Researcher: The target is a putative transposase, a YhgA-like domain-containing protein from Chromatiaceae, possibly just one domain of it: MVDPADAPATLALHIYILFEHKSRTDYWVLLQLLRYILLQGEAYRKQHPEAKTLPPVYPLVLYHGQRLWRMPSDFHALIRPLPEALKPFVPQFRYALQDLSPRSDAEIMGDVLTRLVQLALRWIFSD

The starting design is a 64-residue minibinder: NDDEKEMKRLVKLGKKRARKIARKVGKILLKLGQNVKIKIITFVRDENGNVKTVEQTFIYKLKQ

This is the structural model for those sequences.
């Protein structure tokens, strides 16, 4: 039996979806995603002025184009040269890619959901 | 015009996909005993590079 005073804390999860239409790929999607992550962090601070942390984010690109998406998914790929000594001082994040064109919507959504649940479980049980 | 109609279609599709993601993730986390608030921010980009932002919030809480 759960006492109302012992109810579990609510997990705040932010999922940023970039829905890329048609066959257009975008090498600079990583820079655009960084911009969005920053803007949402500032908005979160305004909405929660007492908060001392930011919620985790999961950047997701849903691609529905004919061309193969060959763009890098790791932000460090945009920074050249990037010596090992500088890596801790530059932004680092990745996005997940889901290519919708050759697969059914159900298959693609299953893969995305599996990854998100795995990450959420790690988050809950990890320190 | 045609660009505006296409953007509205893409927004509708994006909202539908976001709802499916939130529902599945939320139901799984609830079954594991975790209350969750999922904020999905969708950036819909058309062929011309125009971007429309859609924010949706989904709340899944254990019943008391």
């Amino acid at each position: 039996m759960v006492d109302p005073a012992d109810a579990p804390a609510t997990l705040a999860l932010h999922i940023y979806i970039l829905f890329e239409h048609k066959s257009r790929t975008d090498y600079w999607v990583l820079l655009q995603l960084l911009r969005y992550i920053l803007l949402q962090g500032e908005a979160y601070r305004k909405q929660h002025p007492e908060a001392k942390t930011l919620p985790p984010v999961y950047p997701l690109v849903l691609y529905h184009g004919q061309r193969l998406w060959r763009m890098p998914s790791d932000f460090h790929a945009l920074i050249r040269p990037l010596p090992e000594a500088l890596k801790p001082f530059v932004p680092q994040f990745r996005y997940a890619l889901q290519d919708l064109s050759p697969r059914s919507d159900a298959e693609i959504m299953g893969d995305v959901l599996t990854r998100l649940v795995q990450l959420a479980l790690r988050w809950i049980f990890s320190d | 015009n045609d660009d505006e109609k296409e953007m509205k279609r893409l927004v509708k599709l994006g909202k539908k996909r976001a709802r499916k993601i939130a529902r599945k993730v939320g139901k799984i986390l609830l079954k594991l005993g975790q209350n969750v608030k999922i904020k999905i921010i969708t950036f819909v980009r058309d062929e011309n590079g125009n971007v429309k932002t859609v924010e949706q919030t989904f709340i899944y809480k254990l019943k008391q």

Where do they meet?

Modeller: The binder's first strand pairs, backbone to backbone, with the target strand running from Leu11 to His21. Loops flank that binder strand, and the binder's first helix lies against a largely hydrophobic surface alongside. All structures and binding effects here are predictions from evaluating modelled interfaces, not measurements.

Researcher: What happens when the binder carries p.Leu10Ile, p.Val25Gly and p.Ile28Leu?

Modeller: That variant is a poorer predicted binder. In the helix, Ile10 still meets target Phe19 and His21, and Leu28 still meets target Val117. Val25 makes little contact, but glycine there may loosen the helix. The starting design remains the baseline, which each variant builds on until one improves on it.

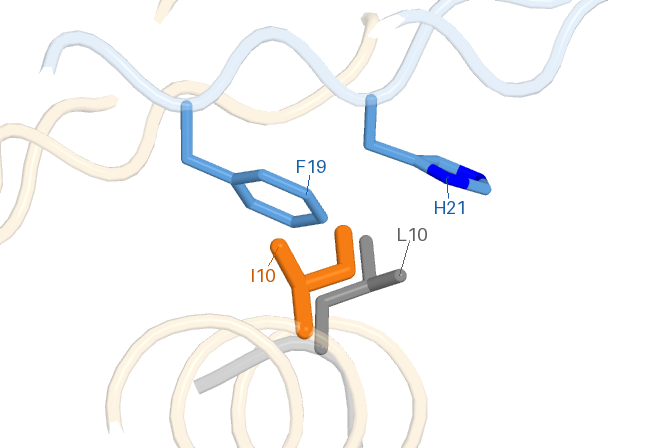
Binder p.Leu10Ile, with the old side chain gray, the new one orange, and target Phe19 and His21 blue. Each close-up shows one of several predicted models, with close polar atoms joined by dashes; the discussion ignores those that don't recur across predictions.

Researcher: And p.Val36Thr, p.Phe43Val and p.Arg45Lys, along the strand?

Modeller: They are predicted to be tolerated, leaving the baseline unchanged. Thr36 stays against target Leu11, while Val43 gives up target Tyr16. Lys45 preserves arginine's backbone pairing and its salt bridges to target Glu20 and Asp26, suggesting that another long, positive side chain can serve here.

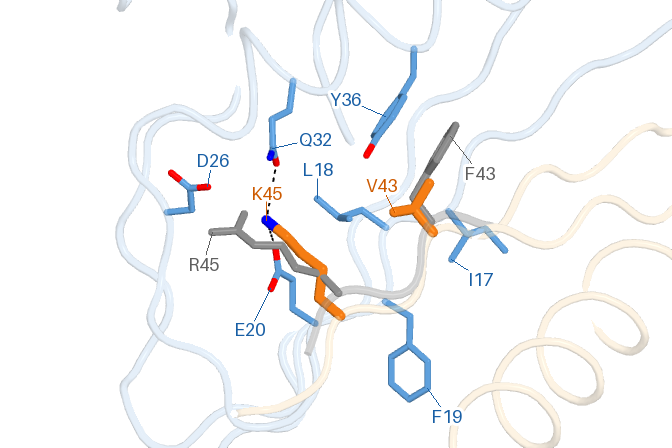
Binder p.Arg45Lys and p.Phe43Val with target Leu18, Glu20, Asp26 and Tyr36.

Researcher: What about p.Gln34Glu, p.Arg45Gln and p.Leu62Gln?

Modeller: Together they are predicted to weaken binding. Neutral Gln45 loses those salt bridges and the pairing. In the loop before the strand, Glu34 loses glutamine's hydrogen bond to the backbone of target Ala9. Either loss could matter, whereas binder position 62 is peripheral.

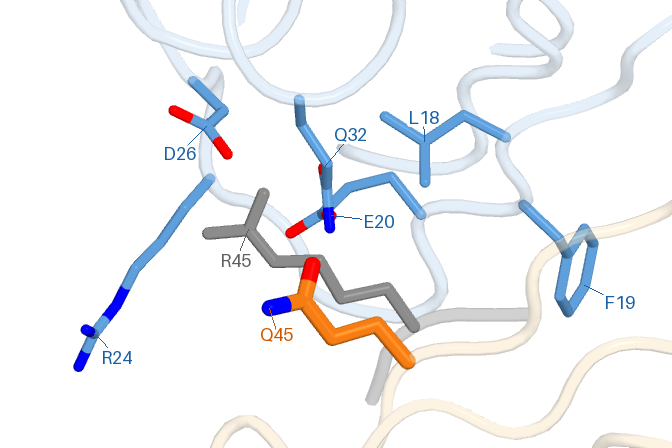
Binder p.Arg45Gln with target Phe19, Glu20 and Asp26.

Researcher: How do p.Leu10His, p.Arg17Leu and p.Glu47Lys fare?

Modeller: Predicted binding is about the same, so they are not kept. His10 adds a hydrogen bond to target His64, and helix residue 17 trades target Leu100 for target Ile17, Leu62 and Met109. In the loop after the strand, Lys47 loses glutamate's salt bridge to target Lys22. Gains and losses may cancel.

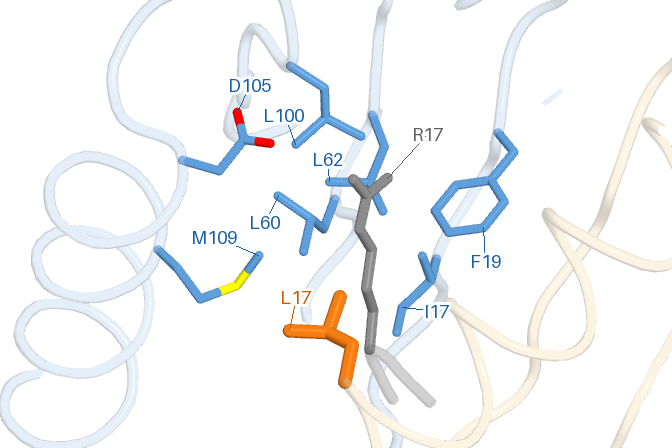
Binder p.Arg17Leu with target Ile17, Leu62, Leu100 and Met109.

Researcher: And p.Leu10Phe, p.Lys24Phe and p.Phe43Ile?

Modeller: These mutations are predicted to be tolerated, without displacing the baseline. On the helix, Phe10 exchanges target Phe19 for His64, and Phe24 adds target Val117. The smaller Ile43 loses target Tyr16 but keeps its backbone hydrogen bonds, so the pairing appears not to need a ring there.

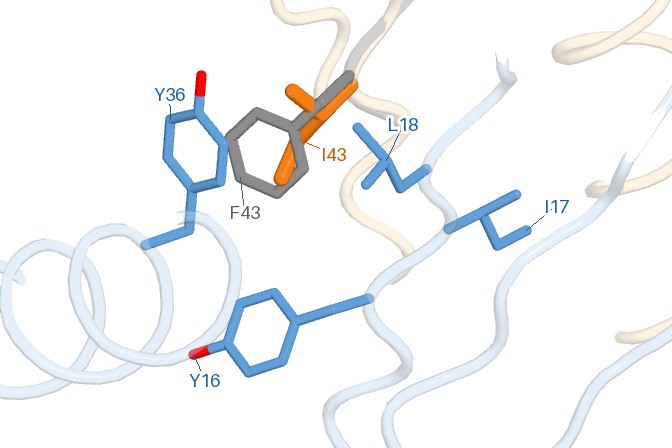
Binder p.Phe43Ile with target Tyr16, Leu18 and Tyr36.

Researcher: What do p.Ile38Gln, p.Arg45Ala and p.Gly49Val do?

Modeller: They are predicted to destabilize the complex. The binder cannot be placed reliably, so contacts offer no explanation. Chemically, alanine cannot reproduce Arg45's salt bridges, Gln38 puts a polar group near hydrophobic target Leu13 and Ile15, and valine restricts the backbone at binder position 49.

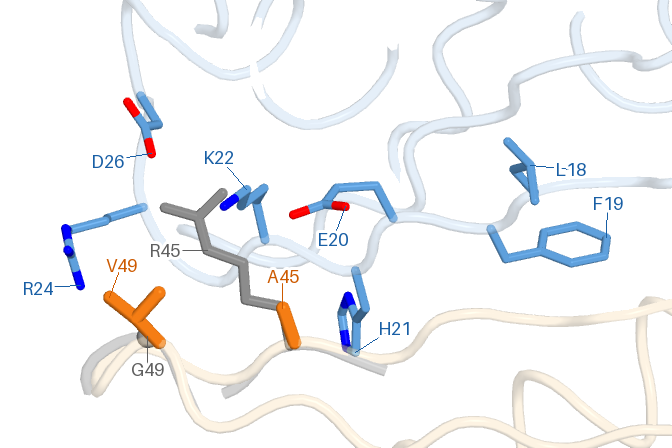
Binder p.Arg45Ala and p.Gly49Val with target Glu20, Arg24 and Asp26.

Researcher: What about p.Leu32Met, p.Ile40Arg and p.Glu47Arg?

Modeller: This is a far poorer predicted binder, again with an uncertain placement. In the baseline, Leu32 meets target Leu121, Ile40 rests on target Ile15 and Ile17, and Glu47 pairs with target Lys22. A charge among those isoleucines is plausibly costly, though its effect is not isolated.

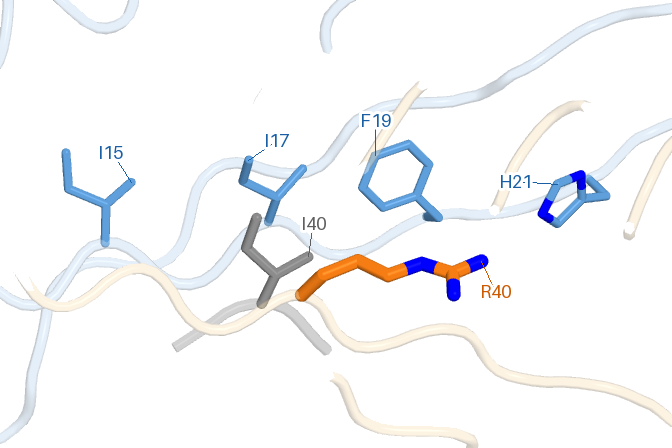
Binder p.Ile40Arg with target Ile15 and Ile17.

Researcher: And p.Gln34Ser, p.Asn35Tyr and p.Lys39Thr?

Modeller: The combination is predicted to diminish binding. Thr39 retains lysine's strand pairing and contact with target His14. However, Ser34 loses the hydrogen bond to target Ala9, and Tyr35 loses those to target Pro8 and Leu11, making the loop the likelier cause.

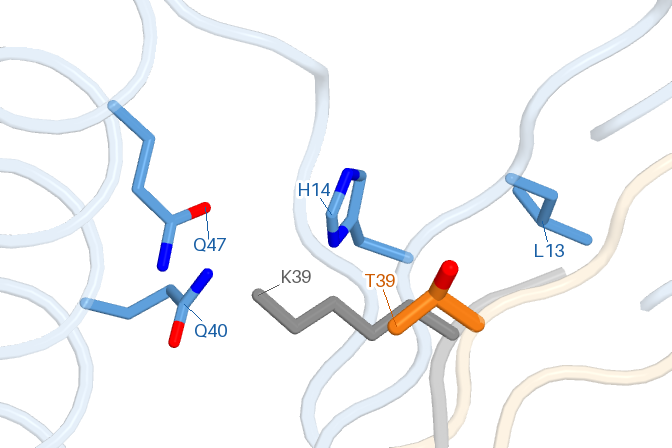
Binder p.Lys39Thr with target Leu13 and His14.

Researcher: How do p.Arg17Lys, p.Arg45Tyr and p.Gln64Thr compare?

Modeller: They are predicted to be damaging. Tyr45 lies against target Glu20 and Tyr36, but lacks arginine's salt bridges and backbone bond to target His21. A new salt bridge from Lys17 to target Asp105 apparently does not compensate. Binder residue 64 has no lasting contact either way.

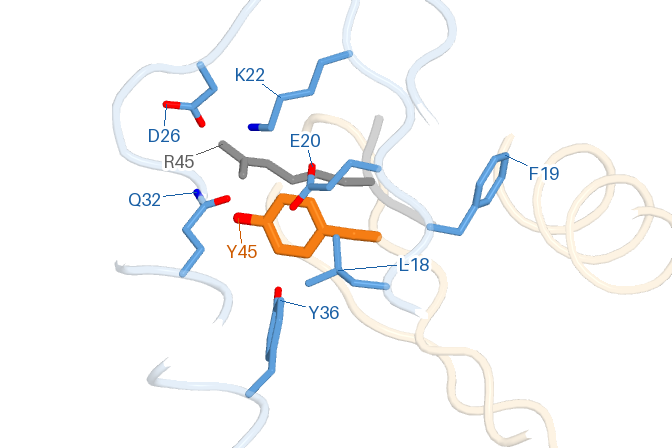
Binder p.Arg45Tyr with target Glu20, Asp26 and Tyr36.

Researcher: What follows from p.Thr42Ile, p.Arg45Met and p.Glu47Arg?

Modeller: Binding is predicted to weaken. Ile42 only grazes target Ile17, where threonine sits snugly. Met45 touches target Leu18 but forfeits arginine's polar contacts, and Arg47 loses the salt bridge to target Lys22. Length alone seems insufficient at position 45.

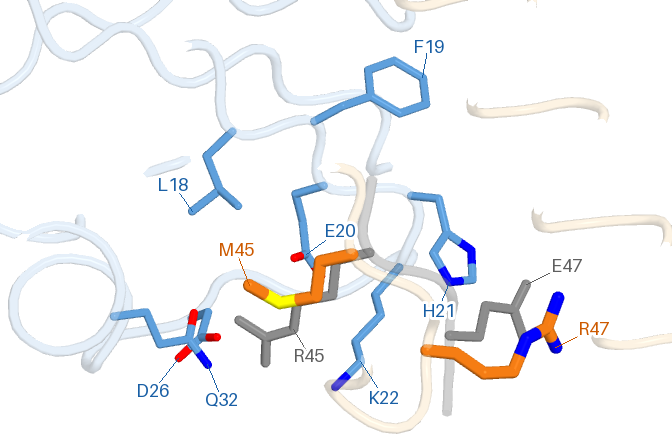
Binder p.Arg45Met and p.Glu47Arg with target Leu18, Glu20, His21 and Lys22.

Researcher: And p.Gln34Ile, p.Phe43Lys and p.Asp46Lys?

Modeller: That variant is a poorer predicted binder. Ile34 loses the hydrogen bond to target Ala9 and contact with target Leu11. Lys43 holds target Tyr16 and Leu18 but loses Tyr36, while binder residue 46 stays marginal. The loop may again contribute.

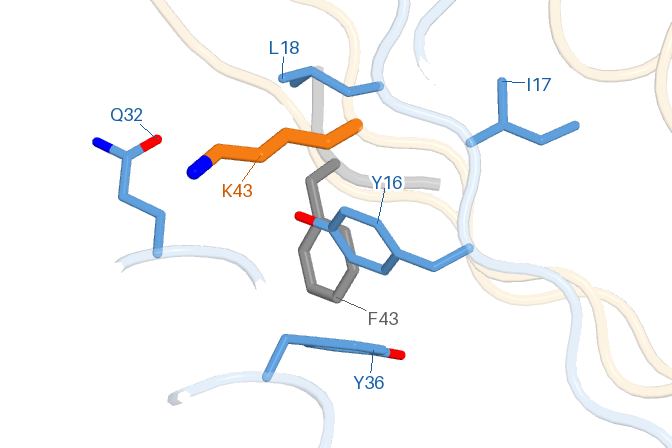
Binder p.Phe43Lys with target Tyr16, Leu18 and Tyr36.

Researcher: What about p.Arg17Phe, p.Leu29Tyr and p.Phe43Gln?

Modeller: They are predicted to stabilize the complex greatly, and this variant becomes the baseline. Phe17 leaves target Leu100 for target Phe19, Leu60 and Gln98. Tyr29 settles against target Leu11, which leucine only brushes. Gln43 loses target Tyr16 and Tyr36 but hydrogen-bonds to target Gln40.

Binder Ile21 and Val25 now reach target Ile17 and Ile15, respectively, while helix contacts with target Leu113 and Val117 disappear, as does Arg45's salt bridge to target Glu20. The aromatic rings may seat the helix better against the target's strands, but no single mutation can take the credit.

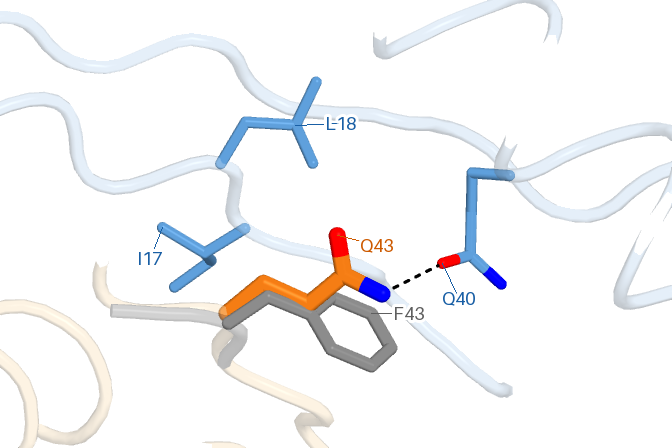
Binder p.Phe43Gln with target Leu18 and Gln40, the old binder overlaid on the new pose.

Researcher: On that baseline, what do p.Leu10Arg, p.Ile41Val and p.Glu47Asp do?

Modeller: They are predicted to diminish binding sharply. Val41 keeps isoleucine's contacts, but Arg10 loses target Phe19, and the shorter Asp47 loses the hydrogen bonds glutamate now makes with target Ser23. The binder shifts and its helix loses target Ile15, Ile17 and Tyr58, which may explain the size of the effect.

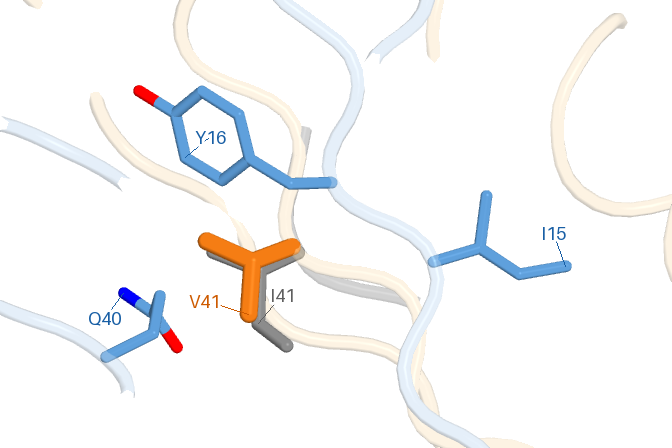
Binder p.Ile41Val with target Ile15 and Tyr16, the old binder overlaid on the new pose.

Researcher: And p.Glu6Asp, p.Lys39Glu and p.Arg45Phe?

Modeller: These are predicted to destabilize the complex, though the contacts do not clearly say why. Binder residue 6 is peripheral, and Glu39 and Phe45 keep the pairing and their respective contacts with target His14 and Tyr36. Losing positive charge could play a part.

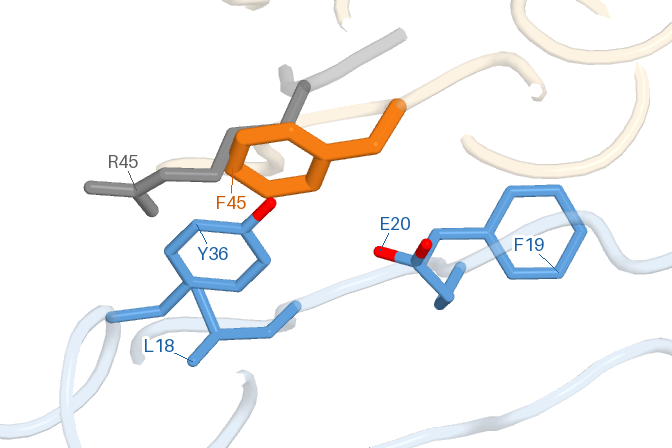
Binder p.Arg45Phe with target Phe19, Glu20 and Tyr36.

Researcher: How do p.Lys37Glu, p.Ile41Thr and p.Gln43Phe fare?

Modeller: They are predicted to strengthen binding, and all join the baseline. Backbone pairing persists at each position. Thr41 keeps target Tyr16 and adds a hydrogen bond to target His14, which isoleucine's side chain cannot make. The restored Phe43 regains target Tyr16 and lies against target Gln40 instead of hydrogen-bonding to it. Either could help, as could the charge reversal at position 37.

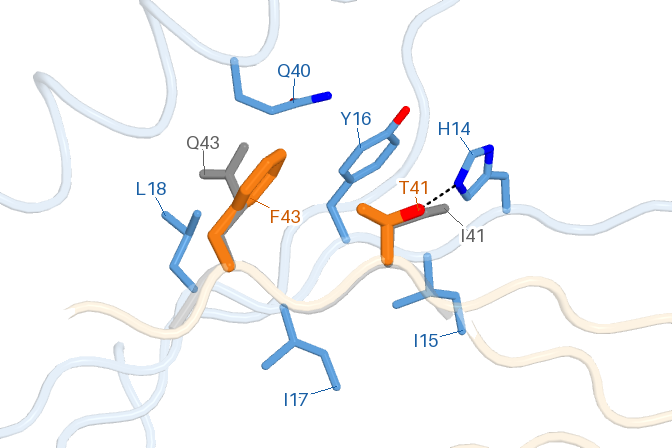
Binder p.Gln43Phe and p.Ile41Thr with target His14, Tyr16, Leu18 and Gln40.

Researcher: What about p.Leu10Phe, p.Asn35Asp and p.Arg45Gly?

Modeller: The set is predicted to be severely damaging. Phe10 adds target His64, but Asp35 loses target Thr10 and Leu11, and flexible Gly45 no longer pairs with target Phe19 and His21. The binder shifts, plausibly because both ends of its strand come loose.

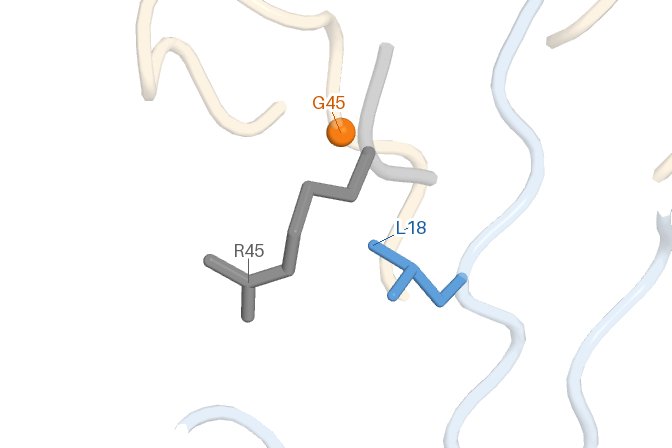
Binder p.Arg45Gly with target Leu18, the old binder overlaid on the new pose.

Researcher: And p.Leu13Ile, p.Phe17Gln and p.Phe43Thr?

Modeller: Predicted binding is essentially unchanged, and the baseline stays. Ile13 engages target Phe19 and Leu62 more fully, Gln17 keeps target Leu60 while trading Tyr58 for Gln98, and Thr43 retains only backbone pairing. Neither phenylalanine seems indispensable, although Ile13 may be compensating.

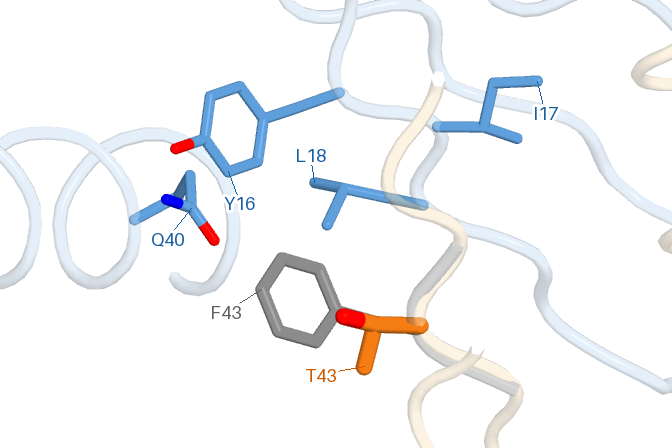
Binder p.Phe43Thr with target Tyr16, Leu18 and Gln40.

Researcher: What happens with p.Leu10Ile, p.Phe43Tyr and p.Glu47His?

Modeller: They are predicted to weaken binding. Ile10 and Tyr43 preserve the previous contacts, but His47 loses glutamate's hydrogen bonds to target Ser23, a plausible cause. Binder Phe17 also loses target Tyr58.

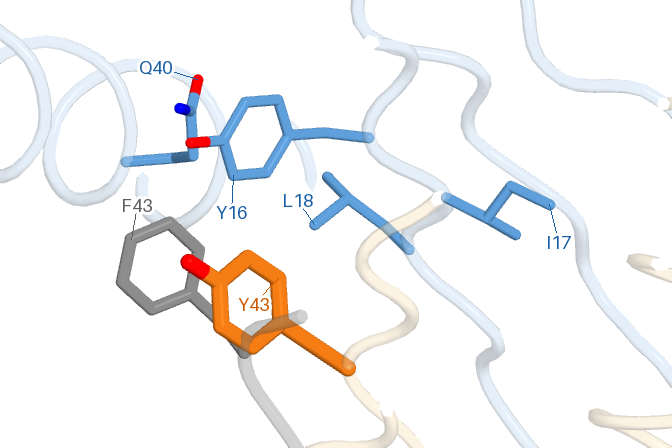
Binder p.Phe43Tyr with target Tyr16, Leu18 and Gln40.

Researcher: Which design comes out best overall?

Modeller: The one carrying p.Arg17Phe, p.Leu29Tyr, p.Lys37Glu and p.Ile41Thr, a far better predicted binder than the start, with a confidently modelled interface: NDDEKEMKRLVKLGKKFARKIARKVGKIYLKLGQNVEIKITTFVRDENGNVKTVEQTFIYKLKQ

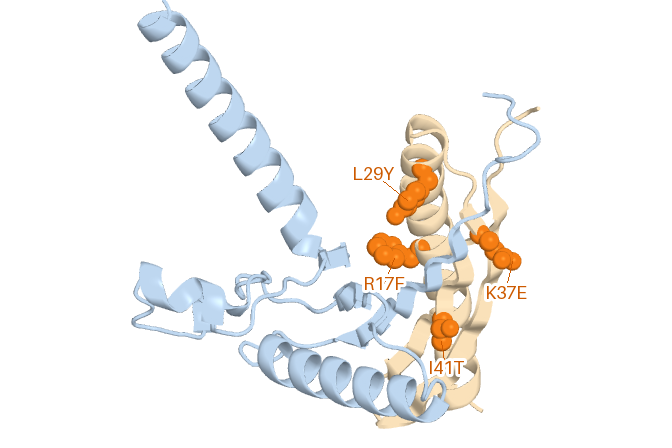
The whole final complex, with the target pale blue, the binder pale orange and side chains that differ from the start as orange spheres.

Researcher: So what does this target want from a binder?

Modeller: The mutations come in groups, so each position's preferences are inferred. The predictions favor a binder strand paired through residues 35 to 45, with hydrophobic Ile38, Ile40 and Val44 against target Ile15, Ile17 and Phe19, and a hydrogen-bonding threonine at 41 beside target His14. They also favor a helix seated against the target's strands. Aromatics at binder positions 17 and 29 accompany the largest gain, although 17, like 43, accepts varied side chains.

At the strand's ends, the predictions favor the amides of binder Gln34 and Asn35 and a long, positive side chain at 45. Every variant replacing either amide or removing that charge is a poorer predicted binder. Glutamate is the safest choice at 47, near target Ser23, though lysine is tolerated in one combination. The predictions argue against a charge at binder position 40, glycine within the helix or paired strand, and changes that unfasten the strand's ends.